Side-chain preferences of a nanobody against a Streptomyces cyclic nucleotide-binding protein

A glutamate on a β-strand, flanked in sequence by a glycine and a leucine, places a negative charge beside an otherwise largely hydrophobic patch of the target, a cyclic nucleotide-binding domain-containing protein from Streptomyces. The binder is a nanobody directed at this site. All structures and binding changes described here are computed predictions, not experimental observations.

Target sequence: MSLAREVSFATGERIFNEGRKADRFWIIHTGTVVLDLHVPGRRAAVIETLGAGELLGWSWMIPPPHWHLGAEASSPVGAYEFDAAAVNELCEKDPELDHALRTYVAGVIAHRLRATRTRLLDLYAPYGAGRVP

Starting nanobody: QVQLQESGGGLVQAGGSLRLSCTTSGFTSNIVEMSWFRQAPGEEREFVGAITWLFGFTDYADSVKGRFTISRDNAKNTFYLQMNSLKTEDTAVYYCAARVRTFSPDPEGKYYWGQGTQVTVSS

Here is the predicted structure of the unmutated complex.
Amino acid sequence: MSLAREVSFATGERIFNEGRKADRFWIIHTGTVVLDLHVPGRRAAVIETLGAGELLGWSWMIPPPHWHLGAEASSPVGAYEFDAAAVNELCEKDPELDHALRTYVAGVIAHRLRATRTRLLDLYAPYGAGRVP
Amino acid sequence: QVQLQESGGGLVQAGGSLRLSCTTSGFTSNIVEMSWFRQAPGEEREFVGAITWLFGFTDYADSVKGRFTISRDNAKNTFYLQMNSLKTEDTAVYYCAARVRTFSPDPEGKYYWGQGTQVTVSS
């Protein structure tokens, strides 16, 4: 892909923080990236670990274009970086790529929704048979 | 669950070419990377090369760079290893592998493996 740049992150390097403007995205080539969420009064919660071939930074596809999680390299990371605008142009020209990317993102969102519902039911277990209205 | 089926192995003379195929089925929407590995008798399994599911970026082991090429055909759910300029040292069982999303804080990925296909390079 002529629009991709090769980039690297050192172990422990913050790649982005929750709440900042989301304007680019990565495909991980080597290494691992941890996605986390800051919880007031507690250590940041690790949500997922991403490895080779996985997509980092798709939040800009869903307005408002801000990072919903933080990201930090948990090993030396090599990645392919795109501007969000470049990805939009590629998707306009290539319906198969557009479909594949949207399918990937839909899968991530669906999984996170299911995981969130499960955790919410666990939090309410003392009040009933694990049901949440 | 991803199911993988290799084919295309066989006997070939040194300097020759062979193309291996790996057909994917099952819940393939979770695949993030496809890879080839090989294992000679008495040796550990060795990485050969990989291709990312999105955007098709490839990476190869140094021992095969310039001789082997990974590609795929999304319409056929098939991914290929084209092996050129084969050497007797390339003799091994070749395995197709798929790395899938785990949606987990666990840093280790989950892999599915094919059964392997034998490649024998004669002098």

Residues are numbered sequentially along each chain, not by an antibody scheme. In the starting model, the glutamate, target E54, meets V32 of the binder's CDR1 loop and R99 and R101 of CDR3. Further along CDR3, F103 lies against a target helix, while S104 and P105 use their backbones to hydrogen bond to target T49. CDR2 sets L54, F55 and F57 on the hydrophobic surface around target I27 and F82. This design is the initial running best.

Binder R101 lies against target E54 and Y104 and hydrogen bonds to the Y104 backbone. Introducing R101V is predicted to lower binding sharply. The variant cannot be placed reliably on the target, so its contacts are unknown. Valine presumably lacks the reach and charge to serve a position next to a glutamate, and the starting design is retained.

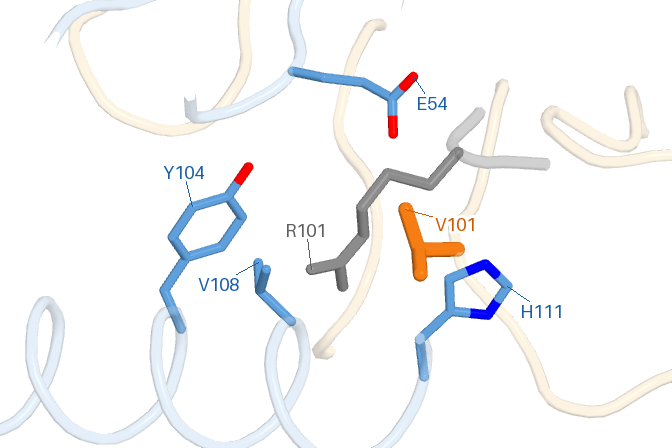
R101V is shown with target E54, Y104, V108 and H111, with the old side chain in gray, the new one in orange and target residues in blue. Dashes in these pictures mark polar contacts in a single prediction; the text follows the consensus of the predictions, so the two can differ.

Consider R99K, which replaces a binder arginine that touches target G51, hydrogen bonds to the A52 backbone and forms a salt bridge with E54. Predicted binding worsens, and no dependable binding geometry emerges. Lysine keeps the charge, so the loss suggests that arginine's branched, planar head is needed to engage a backbone and a carboxylate together. R99 stays.

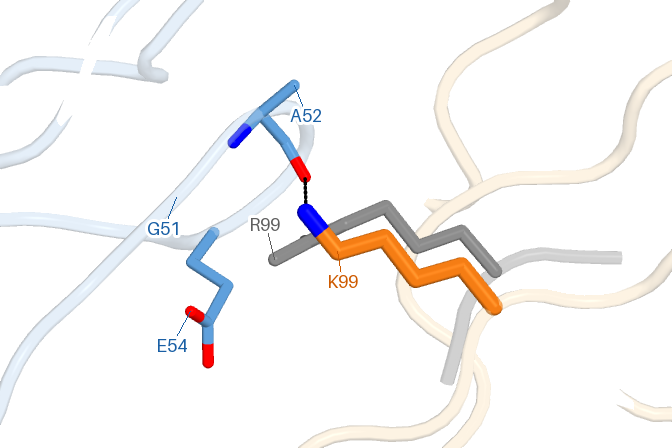
R99K is shown with target G51, A52 and E54.

Binder F57 rests on target M1, A4, Y80 and F82. The F57W variant probably binds much less strongly, according to the model, and is discarded. Its position on the target is uncertain, but one plausible reading is that the larger indole does not fit the space a phenyl ring occupies.

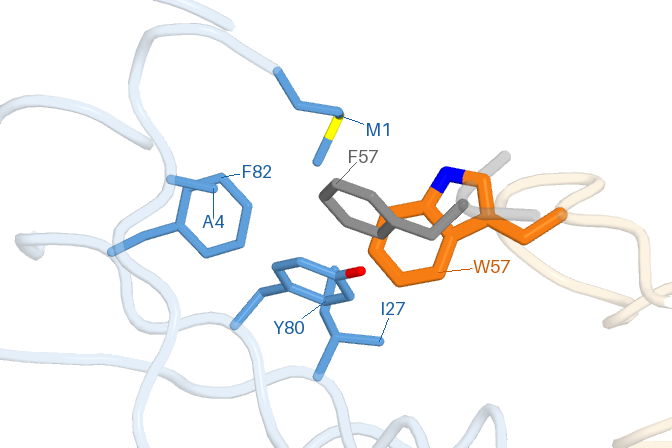
F57W is shown with target M1, A4, I27, Y80 and F82.

Binder F103 contacts target E48, G107, V108 and H111, and its backbone hydrogen bonds to H111. Introducing F103Y is predicted to raise binding. The tyrosine stays against G107, V108 and H111 but gives up the E48 contact and the hydrogen bond, so the contacts do not explain the gain. A hydroxyl may simply suit this partly polar edge of the site. The variant becomes the running best.

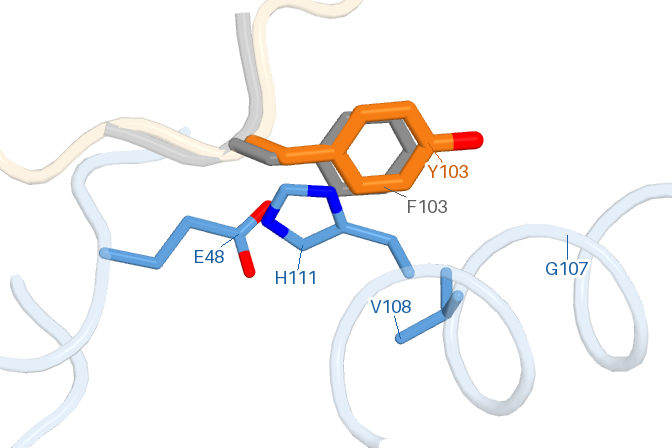
F103Y is shown with target E48, G107, V108 and H111.

Consider E33Y, which alters a CDR1 glutamate lying against target A52. It tends to leave computed binding about where it was. The tyrosine reaches both A52 and G53, while binder F57 loses a contact that it makes with target I27 in the running best. These changes may offset each other, and the substitution is not carried forward.

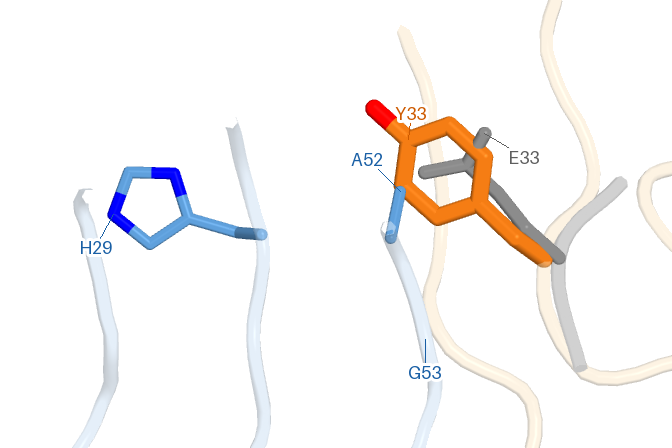
E33Y is shown with target H29, A52 and G53.

Binder V32 sits against target G53 and E54. The V32R variant probably binds far less strongly, as modelled, and has no well-defined placement. Although arginine could in principle pair with E54, a position so close to the target strand likely has room only for a compact side chain. Valine is kept.

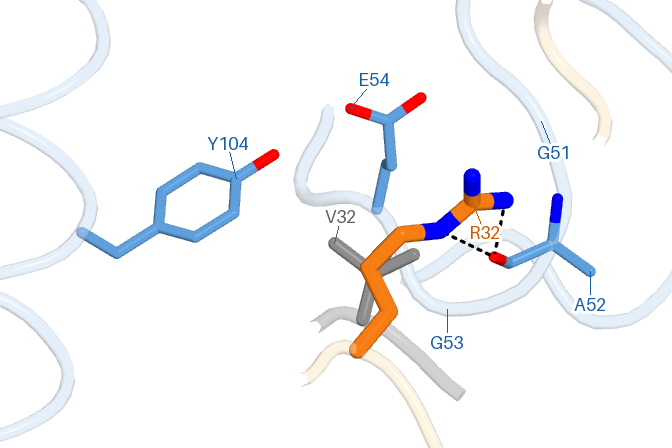
V32R is shown with target G51, A52, G53, E54 and Y104.

Binder F55 nestles among target M1, F25, I27, F82 and L97. Introducing F55I is expected to lower binding greatly. The modelled complex is too uncertain to assign new contacts. Isoleucine is hydrophobic, but it is shorter and branches near the backbone, so it probably cannot replace a flat ring among the target's phenylalanines. The running best is unchanged.

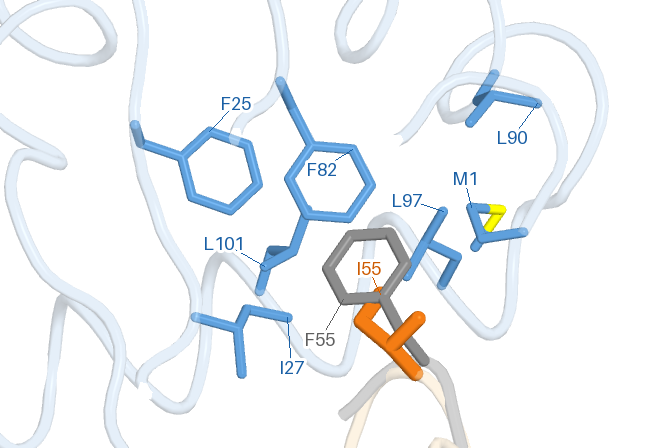
F55I is shown with target M1, F25, I27, F82, L90, L97 and L101.

Consider F55L, which removes the same ring from the same hydrophobic cluster. Predicted binding worsens, though less than with isoleucine. The leucine still touches target I27, F82 and L97 but misses M1 and F25, and neighboring binder L54 trades target I27 for target L55. Leucine seems to mimic the ring's shape better than isoleucine does while still underfilling the pocket, and F55 remains.

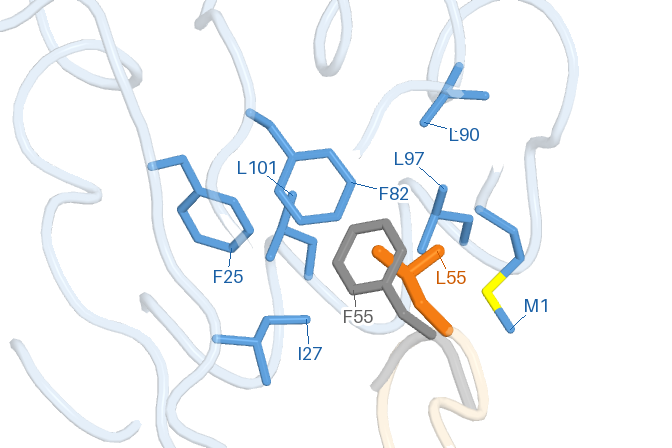
F55L is shown with target M1, F25, I27, F82, L90, L97 and L101.

In the running best, which carries F103Y, binder R101 contacts only target Y104. The R101K variant probably binds more strongly, by the model's estimate. Lysine keeps the Y104 contact and forms salt bridges with target E48 and E54. Its compact charged tip apparently fits between the carboxylates better than arginine's broad one. The running best is now R101K+F103Y.

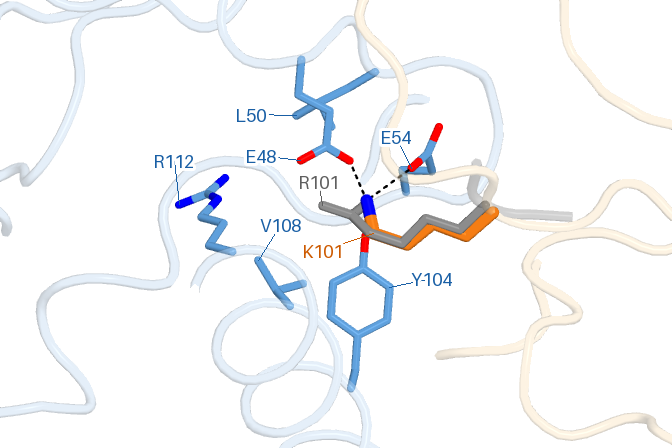
R101K is shown with target E48, L50, E54, Y104, V108 and R112.

Introducing K101F, in place of the binder lysine that links target E48 and E54 and leans on Y104, is predicted to lower binding steeply. No reliable complex results. A phenyl ring might stack on the tyrosine, but it offers the glutamates no countercharge, which is the likely cost. Lysine is retained.

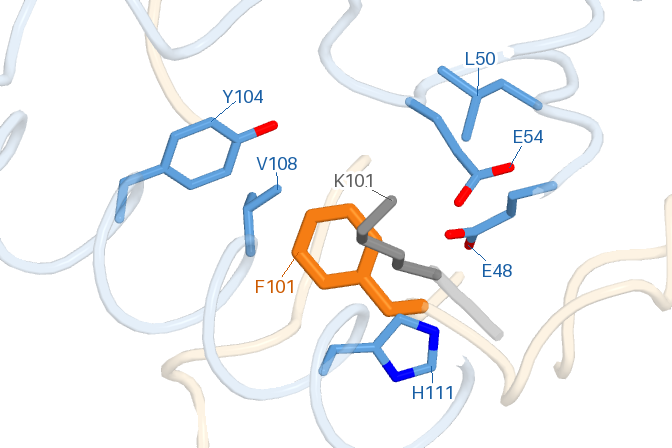
K101F is shown with target E48, L50, E54, Y104, V108 and H111.

Consider R99Y, which removes the binder arginine still engaging target G51, the A52 backbone and E54. Computed binding becomes much worse, and the variant's contacts cannot be established. Tyrosine cannot form the salt bridge. Together with the milder loss for lysine, this suggests that both charge and head-group shape matter here, and R99 is kept.

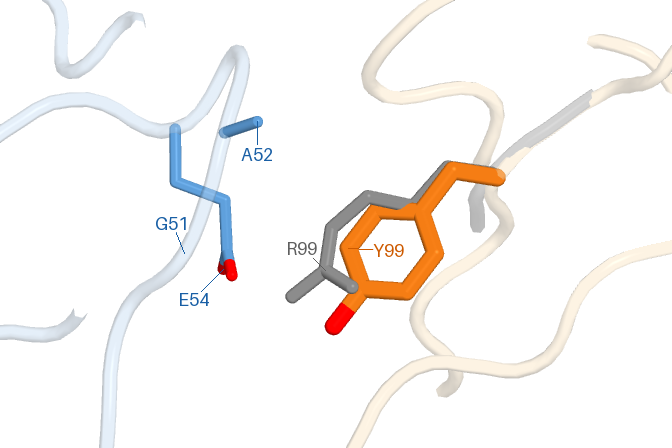
R99Y is shown with target G51, A52 and E54, with the variant laid onto the earlier design's pose.

Binder S104 shares a backbone-to-backbone hydrogen bond with target T49. The S104H variant probably binds less strongly, the model indicates, and is set aside. Histidine only grazes T49, and the hydrogen bond is gone. The bulkier side chain may shift the loop enough to spoil a pairing made entirely by main-chain atoms.

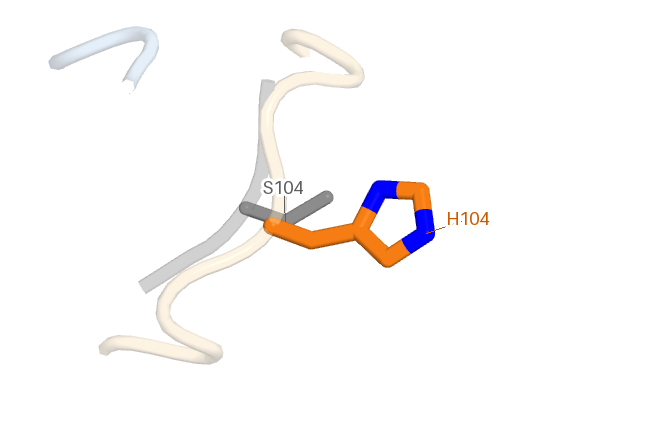
S104H is shown alone, with no target residue close enough to be drawn.

Binder W53 lies in CDR2 but makes no persistent contact with the target. Introducing W53I is predicted to raise binding. Isoleucine makes no lasting contact either, yet binder D59 gains a hydrogen bond to target H29, and binder K101 now presses against target E54 as well as pairing with its charge. The effect appears indirect, perhaps because a smaller side chain lets the loops settle. The running best becomes W53I+R101K+F103Y.

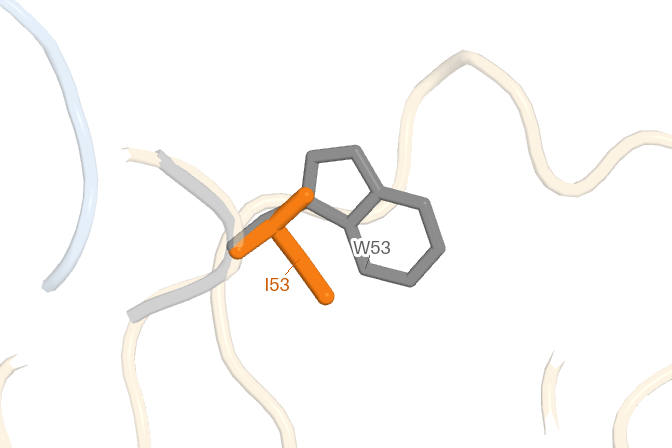
W53I is shown alone, with no target residue close enough to be drawn.

Consider K101M, which replaces the binder lysine that forms salt bridges with target E48 and E54 and lies along E54 and Y104. Modelled binding falls heavily, and no trustworthy arrangement is found. Methionine resembles lysine in size and flexibility but is neutral, so this result points to charge as the property that valine and phenylalanine also lack. K101 stays.

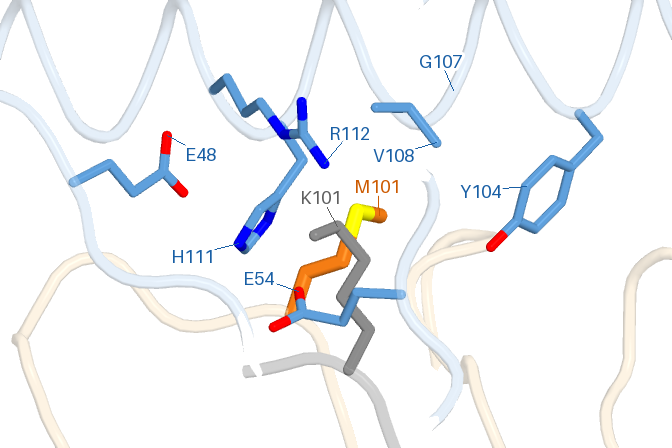
K101M is shown with target E48, E54, Y104, G107, V108, H111 and R112.

In the running best, binder E33 only brushes target H29, A52 and G53. The E33R variant probably binds more strongly, according to the prediction, and is carried forward. Arginine rests on A52 without forming a salt bridge. Because tyrosine also removes the negative charge and touches A52 with no gain, albeit in an earlier design, the benefit may come from longer-range attraction to the acidic region around target E54.

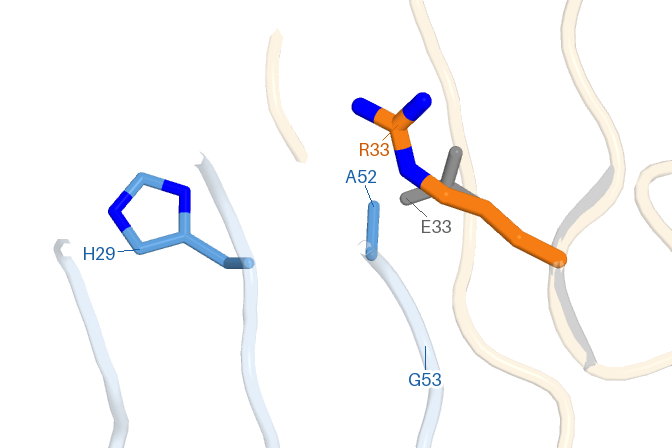
E33R is shown with target H29, A52 and G53.

The best design overall is E33R+W53I+R101K+F103Y. It is predicted to bind far more strongly than the starting nanobody, and its interface is modelled with confidence.

Final nanobody: QVQLQESGGGLVQAGGSLRLSCTTSGFTSNIVRMSWFRQAPGEEREFVGAITILFGFTDYADSVKGRFTISRDNAKNTFYLQMNSLKTEDTAVYYCAARVKTYSPDPEGKYYWGQGTQVTVSS

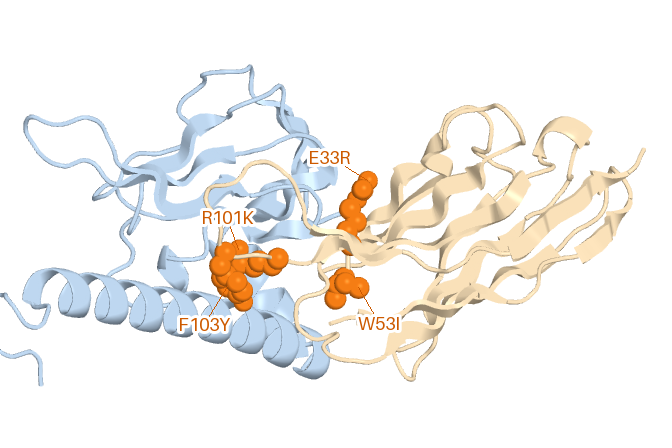
The whole final complex is shown with the target in pale blue, the binder in pale orange and the side chains that differ from the start as orange spheres.

The predictions favor a binder that brings well-fitted hydrophobic side chains to one part of this site and positive charge to the other. In CDR2, L54, F55 and F57 cover the target surface that includes F25, I27, Y80, F82, L97 and L101. Phenylalanine is preferred to leucine or isoleucine at binder position 55, and to tryptophan at 57. In CDR3, the two cationic positions have different needs: arginine at 99 engages target E54 and the A52 backbone, whereas lysine at 101 spans target E48 and E54.

Around this core, the predictions favor tyrosine at binder position 103 against the target helix, a compact valine at 32, arginine at 33, and serine at 104, where the backbone pairs with target T49. Isoleucine is preferred to tryptophan at binder position 53, even without steady target contact. The changes to avoid are neutral residues at binder positions 99 and 101, loss of the ring at 55, and added bulk at 32, 57 or 104.